A protein surface that mixes charged side chains with aromatic rings poses a chemical problem: a binder must cover the rings while compensating any charge it takes out of water. Here that surface belongs to the protein component of ribonuclease P from Thermodesulforhabdus norvegica, and the binder is a nanobody. Nothing below is measured; every structure and every outcome is a computed prediction.

Target sequence: MDKAISEKRQYRFRPYERLRRRSEFELVRKEGSRFKGKTFILNYMESGNSFHRLGIIVPGKYYRKAVQRNRIKRCVREWFRTHKHDLKTPGKDLVVVALPGRQDFSCKSVMKELSDLCRRAGLMNWEG

Starting nanobody: DVQLVESGGGLVQAGGSLRLSCAASGFTVGNSNMYWGRQAPGKGREWVSGIEGGDGNKAYASSVKGRFTISRDNAKNTLYLQMNNLKPEDTALYYCVKDGYDVDTETYSPSGGYYWGQGTQVTVSS

Modelled complex:
């Protein structure tokens, strides 16, 4: 199998990989495991699916400007799109919640923190 | 300076037990997220177990759950891995690992990277 072609195709963020319903978010947040970082809280639970799903909450009370909220969501989606195959099986439902904090952050820092939270949760190996 | 020194590895028959130790210096083990990782020949670095700084919540890879126990002794600043019912597939170089996050101050070290010891070899014969 051509590894480069497979990797590009596997890095899409598909509609079925999104948590959509409020009840799904609430289930993961209330019943799942919770890991708090500097900028984010990661909640997760096993879903029974073979694929991972992502929900993102960026509270308007912490991030008043829509441009800022959309930038955070974009960074988190980019992280998921590029790192979802590093997450261990079976499939997980992930809910990422932005905490109040510094307004000056980069996607690089967002993605590093999310990967560190996943390793703290035992969801990822290290790539050396 | 962060130092992590693993010990307790060796050759053991399948079904046997070993206890790994990681003597830490340059930081407080109880305030850090600590892990055991392992690497078998020709494979990547596998996450085996973790213990969170502060509350000490523990997690295990499915391949070792029920057989391995992570623990720490904050007075000795030492991390442990008790390995029971060892299998040939557990054969690997085992690493003590620290991330850059301090759970007490809720900050990352300036490097933000992971700190790895030199490792201790565990070989399980059938």
């Amino acid at each position: 199998m051509d590894k480069a072609i497979s990797e590009k195709r596997q890095y899409r963020f598909r509609p079925y990989e999104r948590l959509r319903r409020r009840s799904e978010f609430e289930l993961v947040r209330k019943e799942g495991s919770r890991f708090k970082g500097k900028t984010f809280i990661l909640n997760y639970m096993e879903s029974g699916n073979s694929f991972h799903r992502l929900g993102i909450i960026v509270p308007g009370k912490y991030y008043r400007k829509a441009v800022q909220r959309n930038r955070i969501k974009r960074c988190v989606r980019e992280w998921f799109r590029t790192h979802k195959h590093d997450l261990k099986t079976p499939g997980k439902d992930l809910v990422v919640v932005a905490l109040p904090g510094r307004q000056d952050f980069s996607c690089k820092s967002v993605m590093k923190e999310l990967s560190d939270l996943c390793r703290r949760a035992g969801l990822m190996n290290w790539e050396g | 300076d962060v130092q992590l020194v693993e010990s307790g590895g060796g050759l053991v028959q399948a079904g046997g037990s070993l206890r790994l130790s990681c003597a830490a210096s340059g930081f407080t083990v109880g305030n850090s997220n600590m892990y055991w990782g392992r690497q078998a020949p020709g494979k990547g670095r596998e996450w085996v177990s973790g213990i969170e700084g502060g509350d000490g919540n523990k997690a295990y890879a499915s391949s070792v759950k029920g057989r391995f126990t992570i623990s720490r002794d904050n007075a000795k600043n030492t991390l442990y891995l008790q390995m029971n019912n060892l299998k040939p597939e557990d054969t690997a170089l085992y690493y003590c690992v620290k991330d850059g996050y301090d759970v007490d101050t809720e900050t990352y070290s300036p490097s933000g990277g992971y700190y790895w010891g030199q490792g201790t070899q565990v070989t399980v014969s059938s």

Numbering runs sequentially along each chain, without an antibody scheme. Each round makes swaps in the parent sequence, the best nanobody so far. Both proteins have an aromatic residue at position 35 at the outset, so watch whose is meant.

## Round 1

Q: Do Tyr35Asn and Tyr114Arg affect how the nanobody binds the target?

A: They seem to: predicted binding weakens sharply, and no reliable complex emerges. In the parent, Tyr35 of CDR1 lies against target Arg120 and Trp126. Tyr114 of CDR3 touches target Arg119 and Trp126 and hydrogen-bonds to Asp116. The swaps remove both rings and put a positive charge near the target's arginines, either of which could explain the loss. The parent stays.

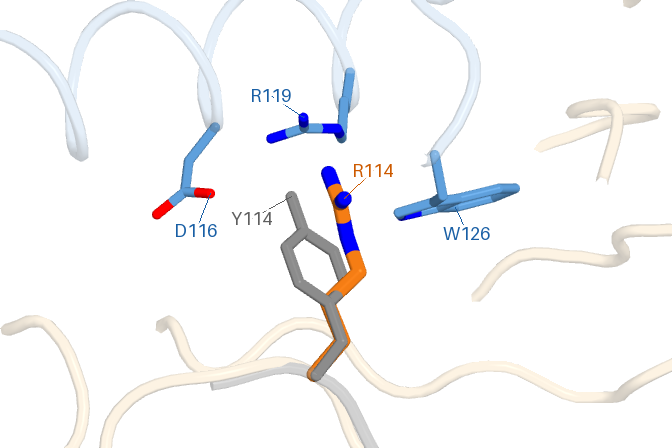
Tyr114Arg is laid onto the parent's pose near target Asp116, Arg119 and Trp126, with the old side chain gray, the new one orange and target residues blue. Each close-up shows one of several predicted models, with close polar atoms joined by dashes; the discussion ignores those that don't recur across predictions.

## Round 2

Q: Do Glu52Ser and Tyr114Trp impair binding?

A: No, they improve predicted binding, and both enter the parent sequence. Glu52 of CDR2 gives up a salt bridge to target Arg120, and the serine only grazes target Arg34 and Phe35. Trp114 loses the tyrosine's bond to Asp116 but rests on target Arg120 and Trp126, where its broad ring plausibly suits the flat arginine and indole groups.

The pose also shifts. Nanobody Tyr35 reaches target Phe35, and framework Trp47 moves its hydrogen bond from the backbone of target Arg119 to that of Arg120. Neither swap can be credited alone.

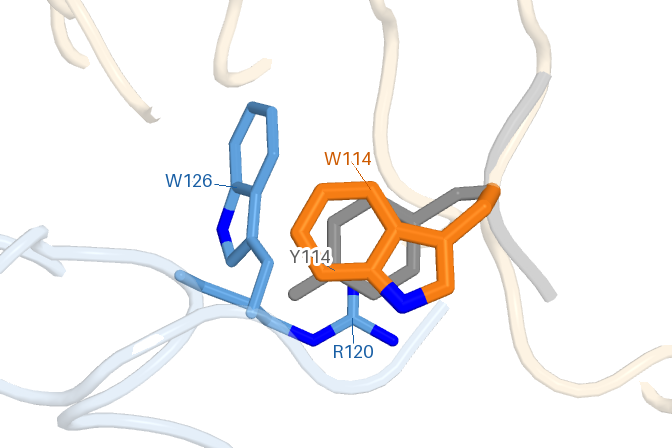
Tyr114Trp is shown beside target Arg120 and Trp126, with the old nanobody laid onto the new pose.

## Round 3

Q: Are Asn33Gln, Tyr35Asp and Asn57Val harmful or helpful to the complex?

A: Very harmful, by prediction: the variant finds no dependable pose and is dropped. Nanobody Asn33 touches target Phe35, and Tyr35 spans target Phe35, Arg120 and Trp126. Asn57 of CDR2 hydrogen-bonds to the backbone of target Gly32 and Arg34. Valine's side chain cannot make such bonds, and aspartate probably covers the target's rings poorly.

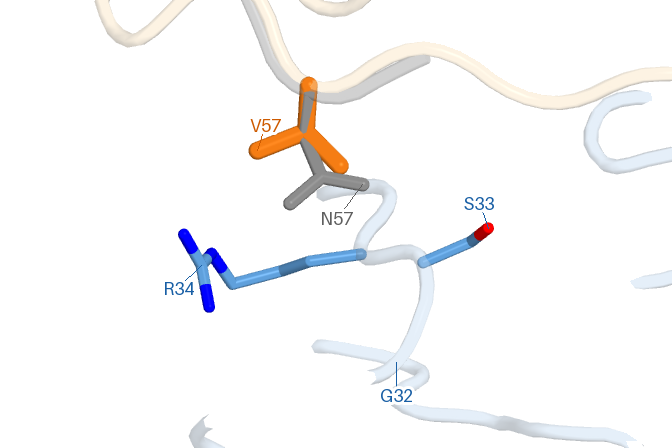
Asn57Val is laid onto the parent's pose beside target Gly32, Ser33 and Arg34.

## Round 4

Q: Is the variant with Ser52Glu, Gly113Lys and Trp114Tyr predicted to be the better binder?

A: No, it is predicted to be far worse, with no credible placement, so the parent stands. Two swaps undo round 2, removing the tryptophan from target Arg120 and Trp126. What remains is the starting nanobody plus Gly113Lys. Since the start does dock, suspicion falls on the lysine. Gly113 has no stable contact, but the loop may need its flexibility, or may not tolerate a positive charge near the target's arginines.

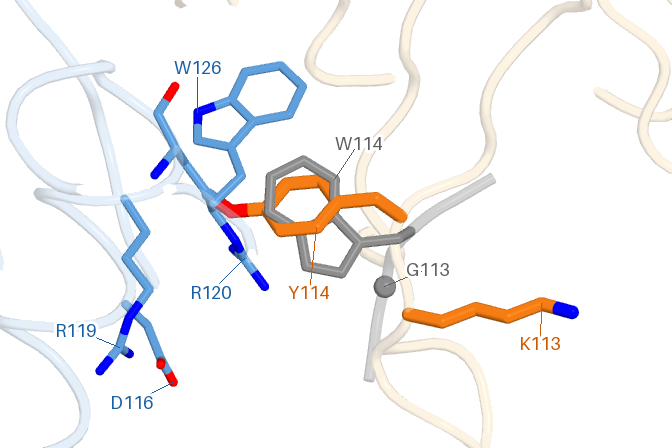
Trp114Tyr and Gly113Lys appear with target Asp116, Arg119, Arg120 and Trp126.

## Round 5

Q: Do Tyr35Phe, Ala59Leu and Asp104Ser change how the nanobody binds?

A: They appear to: predicted binding improves, and all three are carried forward. Nanobody Phe35 keeps the tyrosine's partners, target Phe35, Arg120 and Trp126. Leu59 of CDR2 meets target Phe35 as alanine did, while position 104 makes no lasting contact either way. Nanobody Val97 gains contact with target Trp126, though hydrogen bonds to target Gly32 and Ser33 disappear. Shedding a hydroxyl and enlarging a nonpolar side chain may suit this aromatic patch, but the effects are not separated.

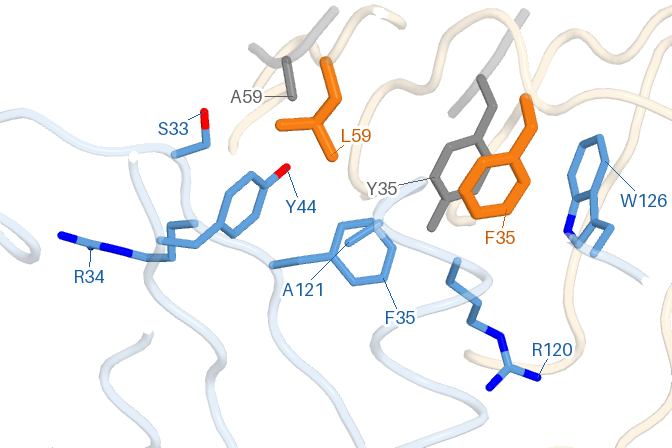
Tyr35Phe and Ala59Leu are shown among target residues including Phe35, Tyr44, Arg120 and Trp126.

## Round 6

Q: Do Asp99Arg, Tyr101Trp and Gly112Ala impair binding?

A: Yes, predicted binding is severely impaired, leaving no trustworthy pose, and the swaps are discarded. Asp99 of CDR3 forms a salt bridge with target Arg120, so arginine would replace attraction with repulsion. That is the likeliest cause, although unproven. Nanobody Tyr101 only brushes target Lys36 and Gly37, and Gly112 has no regular partner.

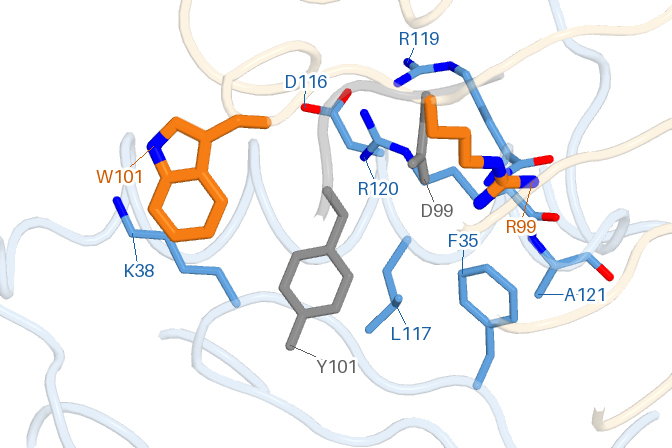
Asp99Arg and Tyr101Trp are laid onto the parent's pose near target Phe35, Lys38 and Arg120.

## Round 7

Q: Are Gly30Ser, Gly100Pro and Pro110Ser harmful or helpful?

A: Helpful, as modelled, and the parent sequence takes all three. None of these positions holds a target contact before or after, so their own contacts do not explain the gain. Nearby, nanobody Tyr101 settles against target Arg120, and Tyr108 trades its packing on that arginine for a hydrogen bond to target Asp116. Glycine loosens a backbone and proline restricts it, so the swaps may reshape CDR3 and reposition its tyrosines.

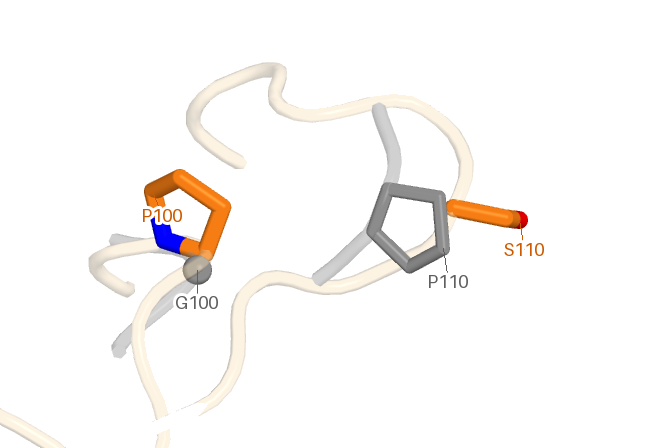
Gly100Pro and Pro110Ser are shown with the old nanobody laid onto the new pose and no target residue close enough to draw.

## Round 8

Q: Is the variant with Tyr101Arg and Trp114Tyr predicted to bind better?

A: No, it is predicted to bind much worse and cannot be placed reliably. The parent is kept. Its Tyr101 leans on target Arg120, and its Trp114 now covers Arg119, Arg120 and Trp126. One swap sets a positive charge beside Arg120 and the other shrinks a ring, so both may weaken the hold on that arginine.

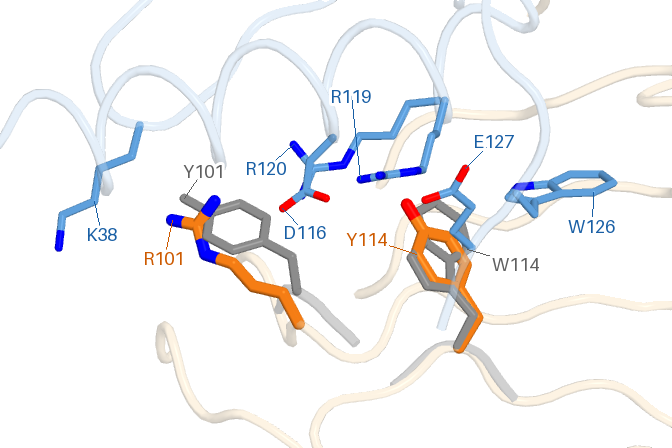
Trp114Tyr and Tyr101Arg are laid onto the parent's pose near target Lys38, Arg119, Arg120 and Trp126.

## Round 9

Q: Do Phe35Thr, Asn57Tyr and Tyr108Gly affect binding?

A: They seem to: predicted binding drops steeply, no convincing complex forms, and the parent remains. Threonine is probably too small to span target Phe35, Arg120 and Trp126. Nanobody Asn57 bonds to the backbone of target Arg34, a geometry that tyrosine is unlikely to copy. Glycine removes the side chain of Tyr108, which hydrogen-bonds to target Asp116 and Arg120.

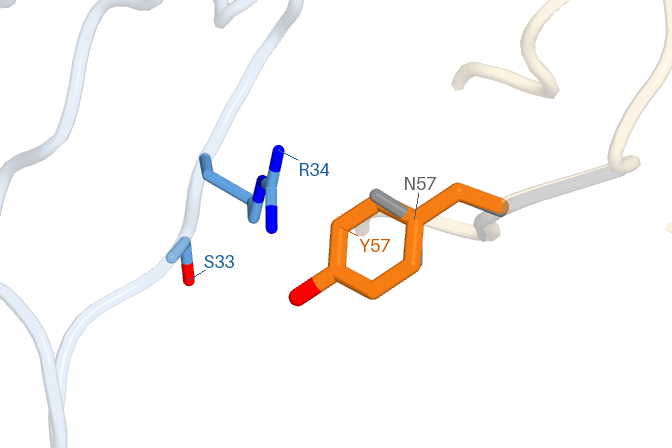
Asn57Tyr is laid onto the parent's pose next to target Ser33 and Arg34.

## Round 10

Q: Do Phe35Lys and Val97Met impair binding?

A: Yes, heavily, according to the prediction. The pose becomes uncertain and neither swap is kept. Lysine replaces the ring that meets target Phe35, Arg120 and Trp126 with a charge likely to repel Arg120. Val97 of CDR3 sits against target Trp126, where the longer methionine might crowd its neighbors.

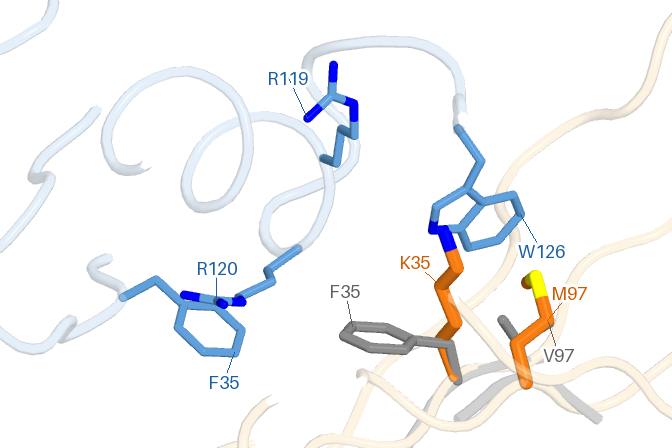
Phe35Lys and Val97Met are laid onto the parent's pose by target Phe35, Arg119, Arg120 and Trp126.

## Round 11

Q: Are Phe35Gly, Asn57Asp and Tyr101Trp harmful or helpful?

A: Strongly harmful in the model, which yields no secure pose, so the parent is unchanged. Glycine would leave a gap against target Phe35, Arg120 and Trp126. Aspartate at 57 lacks the amide hydrogens that asparagine can offer the backbone of target Arg34. Tryptophan at 101 could still meet target Arg120, but its own effect is hidden by the other swaps.

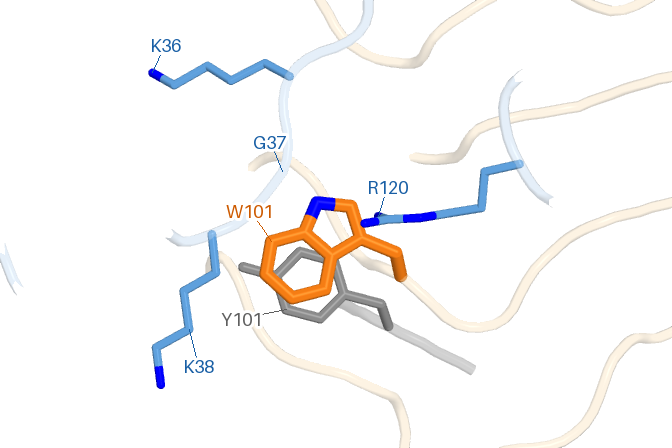
Tyr101Trp is shown with target Lys36, Gly37, Lys38 and Arg120.

## Round 12

Q: Is the variant with Leu59Tyr, Tyr101Arg and Trp114Val predicted to be the better binder?

A: No, it is predicted to be far poorer, lacks a settled pose and is set aside. Valine cannot match the reach of tryptophan across target Arg119, Arg120 and Trp126, and arginine at 101 again brings like charges together. Tyrosine may also be too bulky where nanobody Leu59 meets target Phe35.

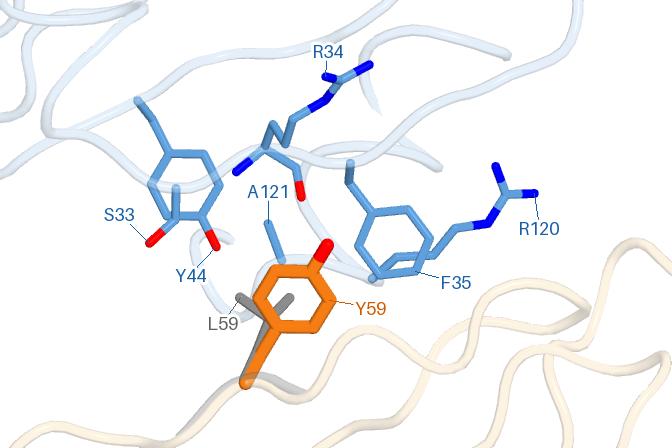
Leu59Tyr is laid onto the parent's pose near target Arg34, Phe35 and Tyr44.

## Round 13

Q: Do Asp99Thr and Tyr101Phe alter binding?

A: They appear to: predicted binding weakens greatly, with no dependable docking, and the parent stays. Both nanobody positions touch target Arg120. Phenylalanine keeps the ring, whereas threonine cannot form the salt bridge. Together with round 6, this suggests that the negative charge at 99 matters, although position 101 changes both times.

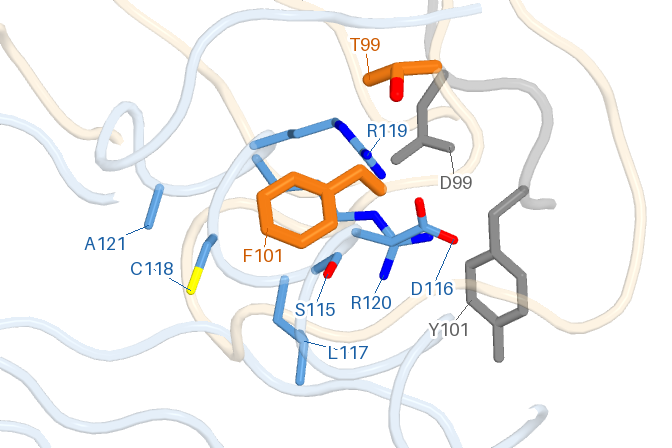
Tyr101Phe and Asp99Thr are laid onto the parent's pose near target Asp116, Arg119 and Arg120.

## Round 14

Q: Do Asp55Asn, Ser110Thr and Trp114Tyr impair binding?

A: Yes, predicted binding is badly impaired, no reliable pose survives, and the variant is dropped. Only Trp114 has steady target partners, namely Arg119, Arg120 and Trp126, so the smaller ring is the natural suspect. Still, tyrosine docks in the starting nanobody, and round 7 shows that positions without contacts can matter.

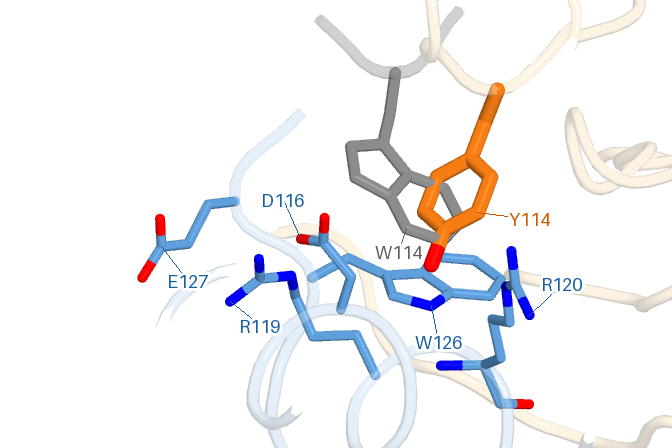
Trp114Tyr appears beside target Asp116, Arg119, Arg120 and Trp126.

## Round 15

Q: Are Phe35Tyr, Lys58Thr and Leu59Ala harmful or helpful?

A: Markedly harmful, by prediction, and the parent is retained. The variant does dock. Nanobody Tyr35 still meets target Phe35, Arg120 and Trp126, Ala59 still touches target Phe35, and Thr58 adds a backbone hydrogen bond to target Ser33. However, nanobody Asn33 loses target Phe35, and Tyr101 loses Arg120. Two swaps reverse round 5, which supports a preference for the more hydrophobic pair, though these contacts only partly explain so large a drop.

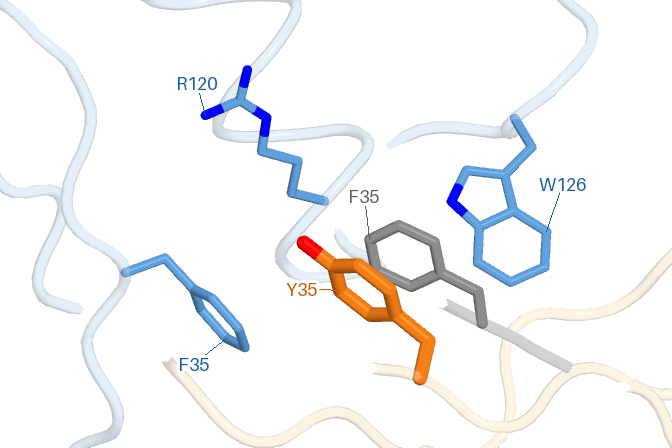
Phe35Tyr is shown against target Phe35, Arg120 and Trp126.

## What the target favors

The best design comes from round 7 and carries Gly30Ser, Tyr35Phe, Glu52Ser, Ala59Leu, Gly100Pro, Asp104Ser, Pro110Ser and Tyr114Trp. It is predicted to bind far better than the start, with moderate confidence in the modelled interface.

Final nanobody: DVQLVESGGGLVQAGGSLRLSCAASGFTVSNSNMFWGRQAPGKGREWVSGISGGDGNKLYASSVKGRFTISRDNAKNTLYLQMNNLKPEDTALYYCVKDPYDVSTETYSSSGGWYWGQGTQVTVSS

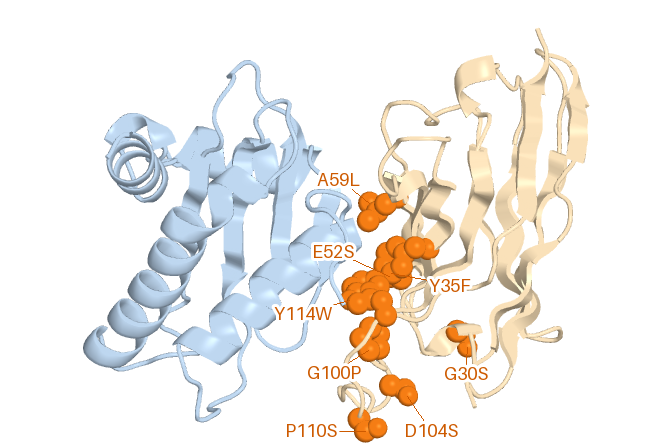
The whole final complex shows the target in pale blue and the nanobody in pale orange, with side chains that differ from the start as orange spheres.

The predictions favor a nanobody that surrounds target Arg120 and covers target Phe35 and Trp126. On the nanobody, that means phenylalanine at 35 to span all three, tryptophan at 114 against the target's arginines and Trp126, aspartate at 99 for the salt bridge, and tyrosine at 101 beside Arg120. Leu59, Val97 and framework Trp47 and Trp116 supply further nonpolar surface. Asn57 bonds to the target backbone, and Tyr108 to target Asp116 and Arg120.

The predictions disfavor new positive charges near the target's arginines, nonaromatic residues at 35 or 114, and loss of the acid at 99. Because every round combines swaps, these preferences are inferences from groups of changes.